# Antibody substitutions against a Prosthecobacter protein

The target is a putative nucleic acid-binding protein from Prosthecobacter.

Target sequence: MTVVVDINVLLDVFQRREPYYAASAAVLNQIMNGRMVGICPAHGLTTLFYLARRHGTQVDAEAVIDRVLEYFEVVSLDKSEWERARSLPMDDFEDAAIAVTAEKSGALFIVTRNEGDFVSSPVPAVSPASFLSRMS

Starting antibody Fv, numbered sequentially along each chain: VH: QVQLVQSGAEVKKPGASVKVSCKASGYTDIIGRIHWVRQAPGQRLEWMGWINLYNDRKKYSQKFQGRVTITRDTSASTAYMELSSLRSEDTAVYYCAGSELDFLYGPGLAYWGQGTLVTVSS VL: DIQMTQSPSTLSASVGDRVTITCRASQSVSSYLAWYQQKPGKAPKLLIYDASSLQSGVPSRFSGSGSGTEFTLTISSLQPDDFATYYCQQERRRPYTFGQGTKVEIK

The two are predicted to dock like this:
């Protein structure tokens, strides 16, 4: 099983964001132990570093990136795939890029706390909690 | 309740190869990776590499790249470490160790096999 | 490679003593540091992970502290079972290197 993980799910864990931490951590643990393939969009890495550095040191942000690179596949888009992201009927450009990343990767789901932002996505979005319910 | 059981001690000549097995049993679902660590007599522990038991991903210490091969048998929850072109300085106790994986934390190596003594002598 | 240096190499102590062992990394390892206890002829035993988190089943007299390049293992009141060699290990960057060890001996 392959999933794309939205940056906010990663931040839930790295920044211990309650009440979301437990469900987000459980999803990441499935990827970490190799039971499923987790995709991080390549453009999300720089956003993750920026946000991690705002709430910590540069060393903390580097460690976050190293952890993601250790356990996740990183997928980049070429120009035509960026053009497809711009053509999707989605309000947020970054969300459209996540959706194309998921489509390109053959992912079954986008795991995100913002499911409503992905209603028009070619790949369905699920919250961490909803994803875990489907697995039980 | 997780147990790692290794194959028995071996005596090898220089230039030979050795293959050590590590069988995981118990609640093995919490172990994502099997690491290999060796300890020469009177020396510090030395990390050699790891394998993921579920998806065949592996990483090696650069020092052992080209001489070490770590493999798994998914049907038996077993990892193997093969070290080739043995030298006398490869005489050591070889351990397998399992980590409980936590994405946020460095989890350490919580589960250890009993160790396998490999003696390389001419 | 990140080099890990422990001090002291050997420590003599009595039951009931407070024991402190330090570990220094040649570059920052953030919080990715573990402490192990090893007795002769036995495999290492995990005591502390993530610099300060106590492993399940380890007595509360053991504690870890530090981040970045300097770390400390403390035994608040040494017990007979604690005479052993102690190793730190960093998990930040492969290869995951160990310190040279600190042997705690009975005085």

All structures and binding effects described here are inferred by computation, not measured.

## Heavy Ile31 to Ala, light Ser30 to Tyr

This pair is predicted to strengthen binding greatly. Light Ser30 only grazes target Asp60 and Ala63, whereas the longer tyrosine rests against target Val59 and Ala63 and hydrogen-bonds to Glu62. Heavy Ala31 brushes target Asn33, where isoleucine has no lasting contact. The added packing may outweigh a lost salt bridge between light Arg92 and target Glu62, though neither substitution can be credited alone. Both are carried forward.

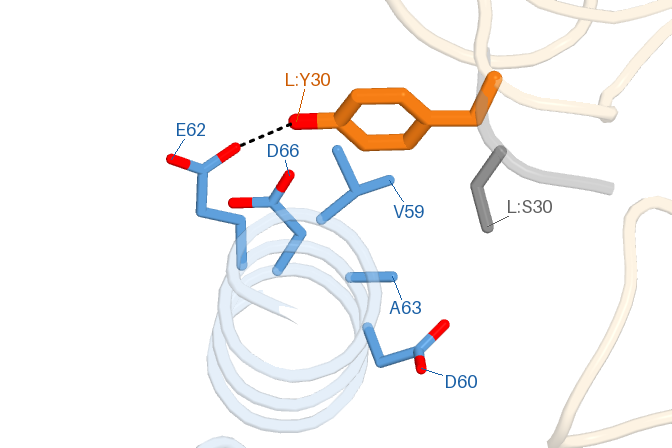
Light Ser30 to Tyr, old side chain gray and new orange, with target Val59, Glu62 and Ala63 among the blue residues. Throughout, dashed lines are the polar contacts of just the one model drawn; the text follows the consensus of the predictions, so the two can differ.

## Heavy Ile30 to Arg, heavy Tyr54 to Gln

The variant is expected to be a weaker binder than the best design so far. Heavy Gln54 still lies against target Asn33 but gives up tyrosine's packing and hydrogen bond with target Arg35, a plausible cost because aromatic rings pair well with arginine. Heavy position 30 hardly reaches the target with either residue.

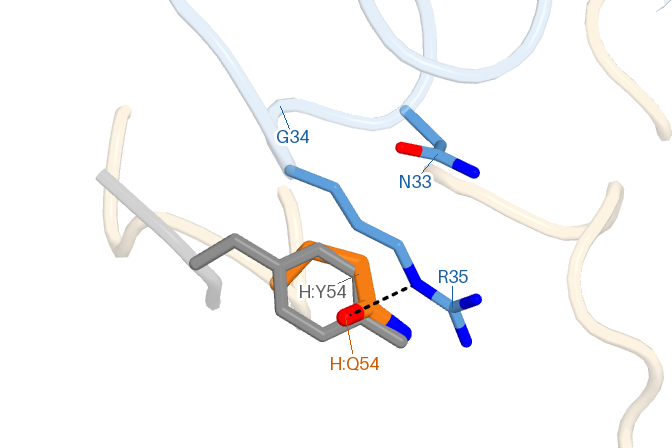
Heavy Tyr54 to Gln, with target Asn33, Gly34 and Arg35.

## Heavy Ser99 to Met, heavy Glu100 to Pro, light Glu91 to Tyr

Together these are computed to be favorable. None makes more than a glancing contact, so the benefit may be indirect, perhaps through proline stiffening the loop. Heavy Leu104 gains packing against target Tyr21 and a backbone hydrogen bond to Arg67, although light Tyr30 loses its packing. All three join the best design so far.

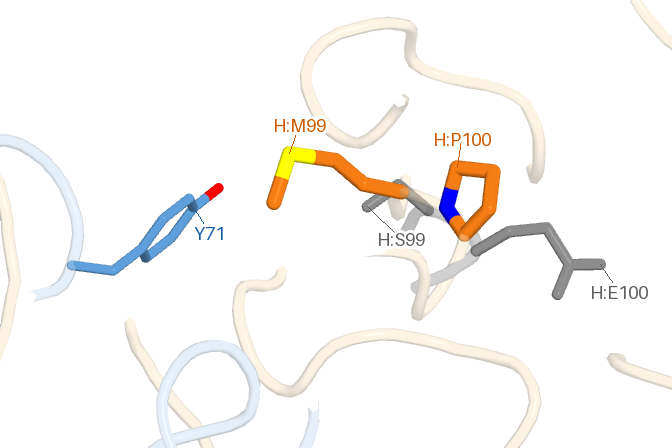
Heavy Ser99 to Met and Glu100 to Pro, with target Tyr71.

## Heavy Arg33 to Pro, heavy Tyr105 to Phe

The combination is predicted to be strongly deleterious. Heavy Arg33 forms a salt bridge with target Glu70 and lies against Tyr71; proline, short and uncharged, meets target Met32 instead. Heavy Trp50 picks up target Glu70 and Tyr71, apparently without making up the loss. Heavy position 105 has only faint contacts either way.

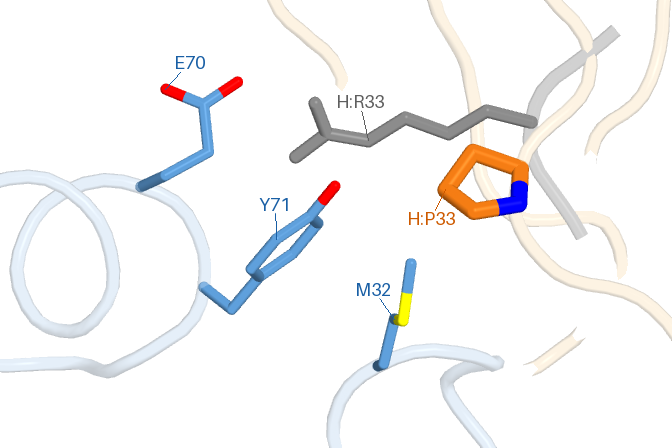
Heavy Arg33 to Pro, with target Met32, Glu70 and Tyr71.

## Heavy Tyr54 to Arg, light Ser31 to Arg

These substitutions are predicted to weaken binding. Light Arg31 adds a salt bridge to target Asp60, but heavy Arg54 replaces the hydrogen bond to target Arg35 with a nearby positive charge. Repulsion between the arginines may outweigh the new attraction.

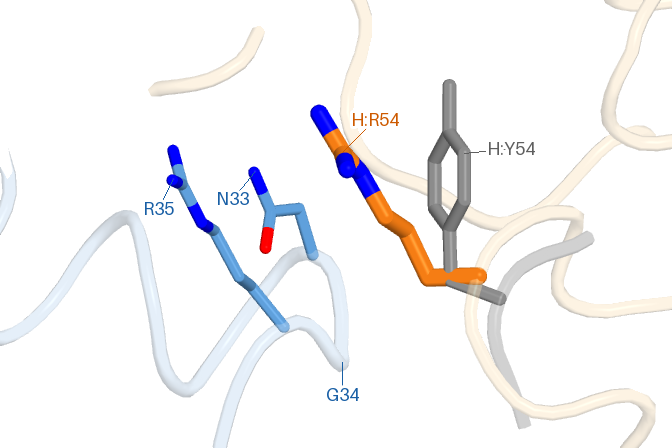
Heavy Tyr54 to Arg, with target Asn33, Gly34 and Arg35.

## Heavy Asn55 to Gln, heavy Phe103 to Tyr

A much weaker binder is expected. Heavy Phe103 normally nestles among target Phe14, Leu28, Met32, Arg67, Tyr71 and Phe72, while heavy Asn55 skims target Gly34. An added hydroxyl may fit that largely nonpolar pocket poorly, but the variant cannot be placed reliably, so this remains conjecture.

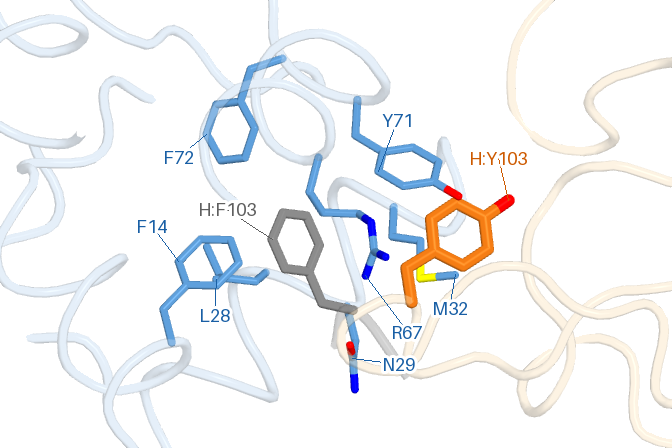
Heavy Phe103 to Tyr, overlaid on the earlier pose, with target Phe14, Leu28, Met32 and Tyr71.

## Heavy Thr28 to Glu, light Arg93 to Ser

This variant is predicted to be beneficial. Neither position holds a steady contact before or after; the starting salt bridge from light Arg93 to target Asp66 is already gone. The contacts do not explain the gain. Both substitutions enter the best design so far.

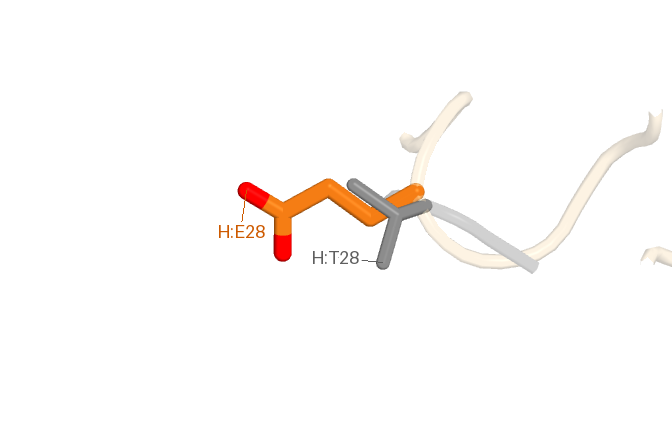
Heavy Thr28 to Glu, with no target residue near enough to draw.

## Heavy Asn52 to Asp, heavy Gly106 to Tyr

The pair is computed to be highly unfavorable, and no trustworthy bound structure emerges. Heavy Asn52 hydrogen-bonds to the backbone of target Asn33, and aspartate lacks its amide donor. Tyrosine might also crowd target Arg67, which heavy Gly106 just reaches.

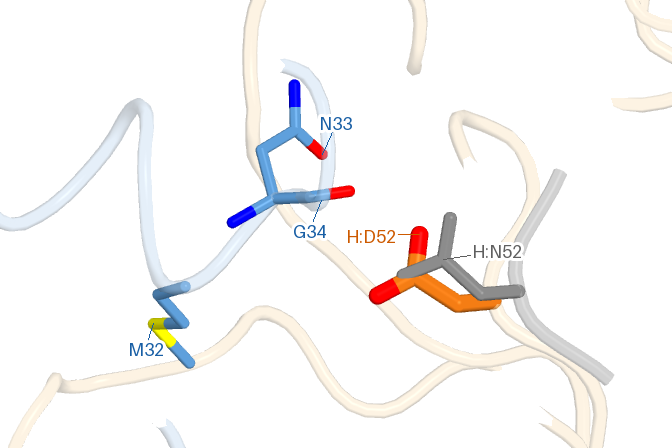
Heavy Asn52 to Asp, overlaid on the earlier pose, with target Met32, Asn33 and Gly34.

## Heavy Arg33 to Pro, heavy Phe103 to Leu

Binding is predicted to weaken sharply, and the variant's placement is uncertain. Proline cannot keep the salt bridge to target Glu70, and leucine, though hydrophobic, probably fills the pocket less fully than phenylalanine. Either loss could matter.

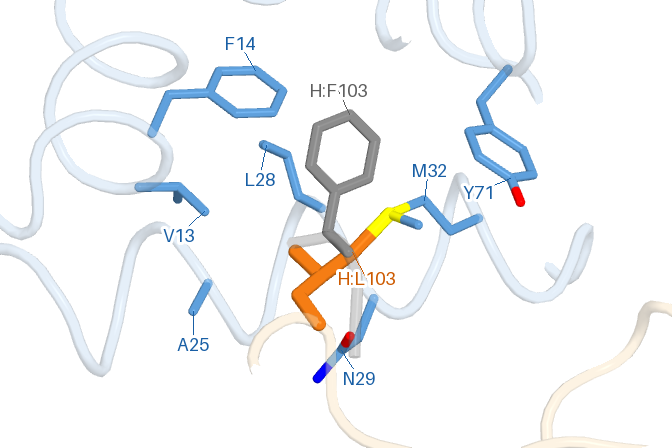
Heavy Phe103 to Leu, with target Phe14, Leu28, Met32 and Tyr71.

## Heavy Arg33 to Trp, heavy Leu101 to Asn

These changes are predicted to be deleterious. Heavy Trp33 keeps contact with target Tyr71 and hydrogen-bonds to the Met32 backbone, while the salt bridge to target Glu70 passes to light Arg94. Heavy Asn101 trades leucine's packing against target Asn29 for a backbone hydrogen bond. The replacements seem to compensate only partly.

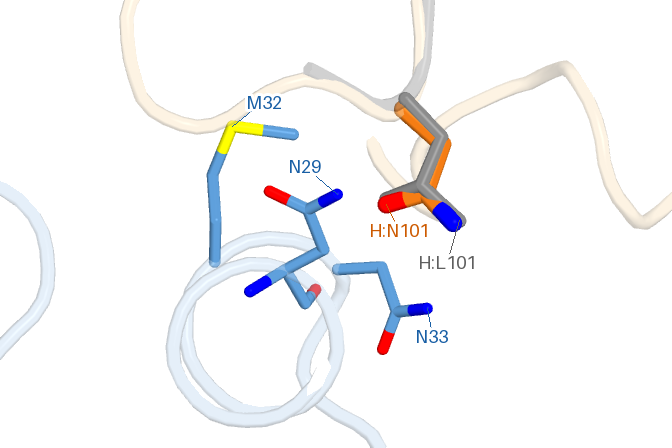
Heavy Leu101 to Asn, with target Asn29, Met32 and Asn33.

## Heavy Tyr54 to Asn, heavy Gly106 to Pro

The computed effect is unfavorable. Heavy Asn54 hydrogen-bonds to the backbone of target Asn33 instead of to Arg35, and heavy Pro106 presses more closely on target Arg67. Hydrogen bonds from heavy Gly32, heavy Asn55 and light Tyr32 disappear, which may cost more than the new packing returns.

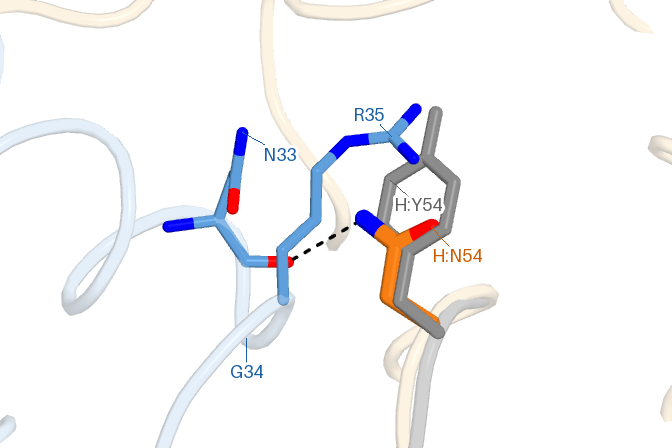
Heavy Tyr54 to Asn, with target Asn33, Gly34 and Arg35.

## Heavy Arg33 to Lys, heavy Tyr54 to Ser, heavy Tyr105 to Phe

This variant is expected to be a far weaker binder, with no dependable structure to inspect. Lysine retains the charge suited to target Glu70 but lacks arginine's flat end group, and serine probably falls short of target Arg35. Heavy Tyr105 bonds to target Arg67 through its backbone, which phenylalanine could in principle also do.

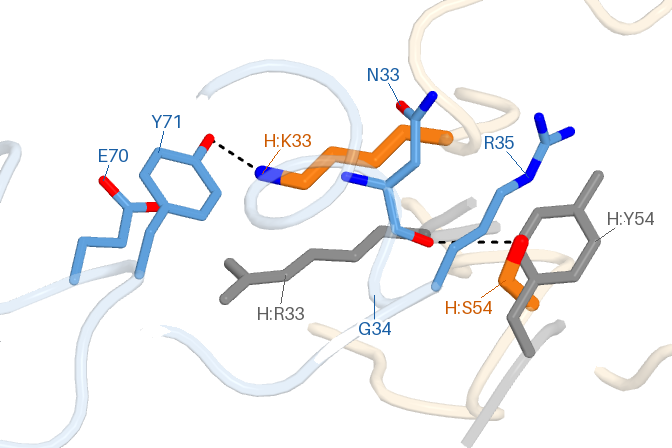
Heavy Tyr54 to Ser and Arg33 to Lys, with target Asn33, Arg35, Glu70 and Tyr71.

## Heavy Tyr27 to Trp, heavy Leu104 to Val, light Tyr32 to Leu

The trio is predicted to be severely deleterious. The shorter heavy Val104 still meets target Val13 and Phe14 but no longer Tyr21. Light Leu32 forfeits tyrosine's hydrogen bond and packing with target Asp66, and heavy Trp27 loses a faint contact with target Arg35. The damage may be shared.

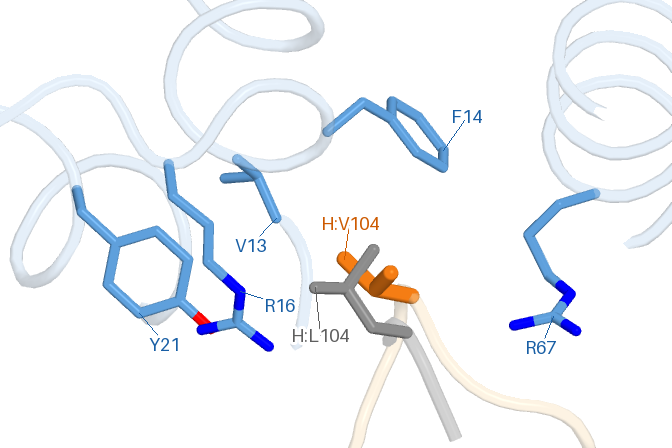
Heavy Leu104 to Val, with target Val13, Phe14, Tyr21 and Arg67.

## Heavy Tyr54 to Leu, heavy Asp102 to Tyr, heavy Phe103 to Asp

This set is computed to be very unfavorable, and its bound arrangement is unresolved. Burying aspartate's charge in the nonpolar pocket would probably be costly. Leucine also cannot supply the side-chain hydrogen bond to target Arg35, and tyrosine adds bulk where heavy Asp102 grazes target Asn29 and Met32.

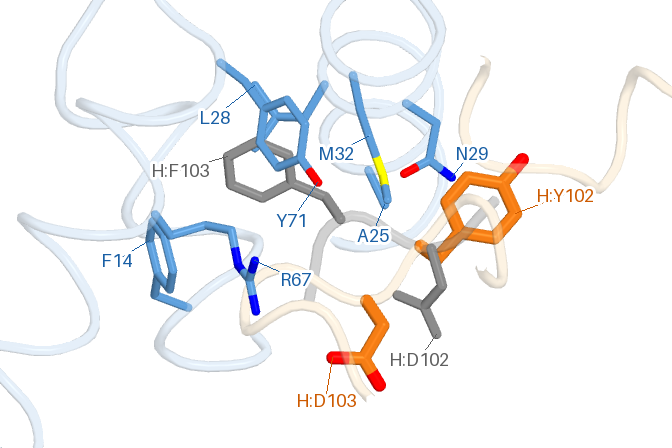
Heavy Phe103 to Asp and Asp102 to Tyr, overlaid on the earlier pose, with target Phe14, Asn29 and Met32.

## Heavy Ala31 to Ile, heavy Leu101 to Ile

These substitutions are predicted to weaken binding greatly. Heavy Ile101 keeps leucine's contacts and adds target Met32, but the restored heavy Ile31 makes no lasting contact, and neighboring heavy Gly32 loses its backbone hydrogen bond to target Asn33. Branching near the backbone may disturb either loop, though the contacts hardly explain so large an effect.

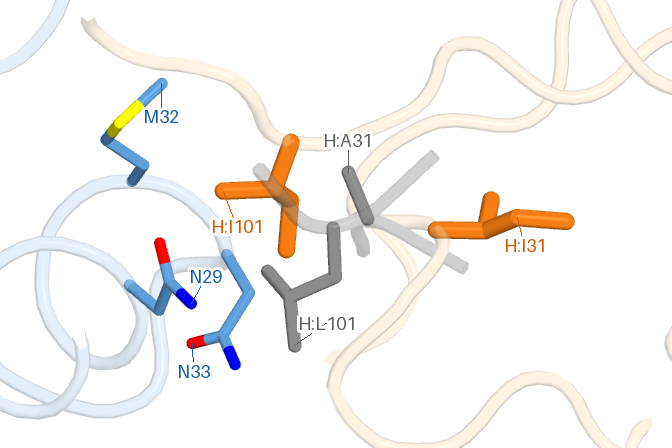
Heavy Leu101 to Ile and Ala31 to Ile, with target Asn29, Met32 and Asn33.

## Heavy Phe103 to Tyr, heavy Tyr105 to Ile

The result is expected to be a much weaker binder. Heavy Tyr103 loses the pocket contacts and merely brushes target Asn29, suggesting that the hydroxyl is poorly accommodated. Heavy Ile105 leans on target Arg67 without the former backbone hydrogen bond, and heavy Asn52 and Tyr54 lose contacts with target Asn33.

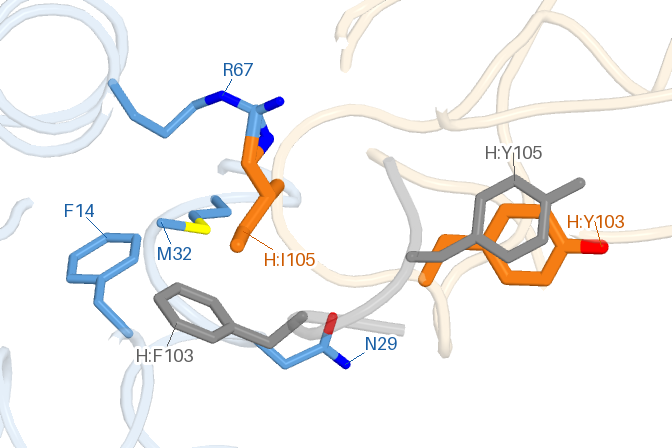
Heavy Phe103 to Tyr and Tyr105 to Ile, the old binder overlaid on the new pose, with target Phe14, Asn29, Met32 and Arg67.

## Heavy Gly32 to Glu, heavy Tyr54 to Asp

A strongly deleterious effect is predicted, without a reliable model of the complex. Glutamate may not fit where the heavy Gly32 backbone bonds to target Asn33. Aspartate could attract target Arg35, but it lacks the ring that tyrosine offers for packing.

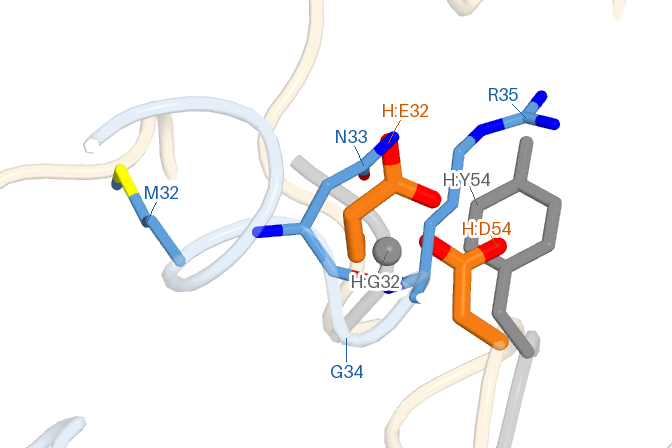
Heavy Tyr54 to Asp and Gly32 to Glu, overlaid on the earlier pose, with target Asn33, Gly34 and Arg35.

## The final design and what the target wants

The overall best carries heavy Thr28 to Glu, Ile31 to Ala, Ser99 to Met and Glu100 to Pro, with light Ser30 to Tyr, Glu91 to Tyr and Arg93 to Ser. It is expected to be a far stronger binder than the start, and its interface is modelled with confidence.

Final sequence: VH: QVQLVQSGAEVKKPGASVKVSCKASGYEDIAGRIHWVRQAPGQRLEWMGWINLYNDRKKYSQKFQGRVTITRDTSASTAYMELSSLRSEDTAVYYCAGMPLDFLYGPGLAYWGQGTLVTVSS VL: DIQMTQSPSTLSASVGDRVTITCRASQSVYSYLAWYQQKPGKAPKLLIYDASSLQSGVPSRFSGSGSGTEFTLTISSLQPDDFATYYCQQYRSRPYTFGQGTKVEIK

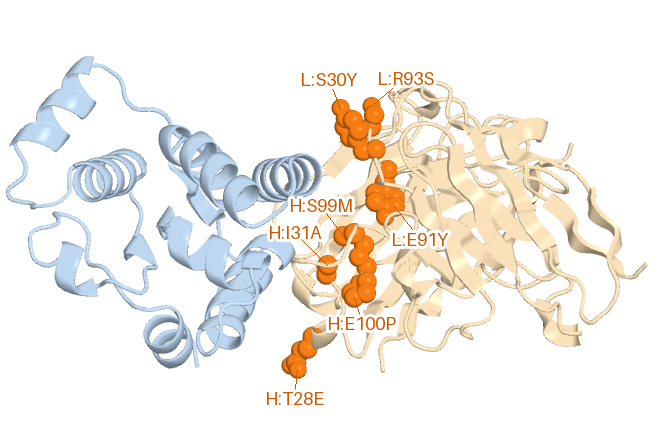
The final complex, target pale blue and binder pale orange, with side chains changed from the start as orange spheres.

The predictions favor a hydrophobic center: phenylalanine at heavy 103 in the pocket around target Phe14, Leu28 and Met32, leucine at heavy 104 reaching target Val13 and Tyr21, and leucine at heavy 101 against target Asn29 and Asn33.

Around it, they favor side chains that combine packing with polar bonds: heavy Arg33 for target Glu70 and Tyr71, heavy Tyr54 for target Arg35, and light Tyr32 for target Asp66. Asparagines at heavy 52 and 55 bond to the target backbone, the heavy Tyr105 backbone holds target Arg67, and small residues seem to suit heavy 31, 32 and 106.

They disfavor a polar or smaller residue at heavy 103, replacing heavy Arg33, and exchanging the heavy Tyr54 ring for a charged, polar or aliphatic side chain. Because every variant combines substitutions, each of these preferences remains an inference.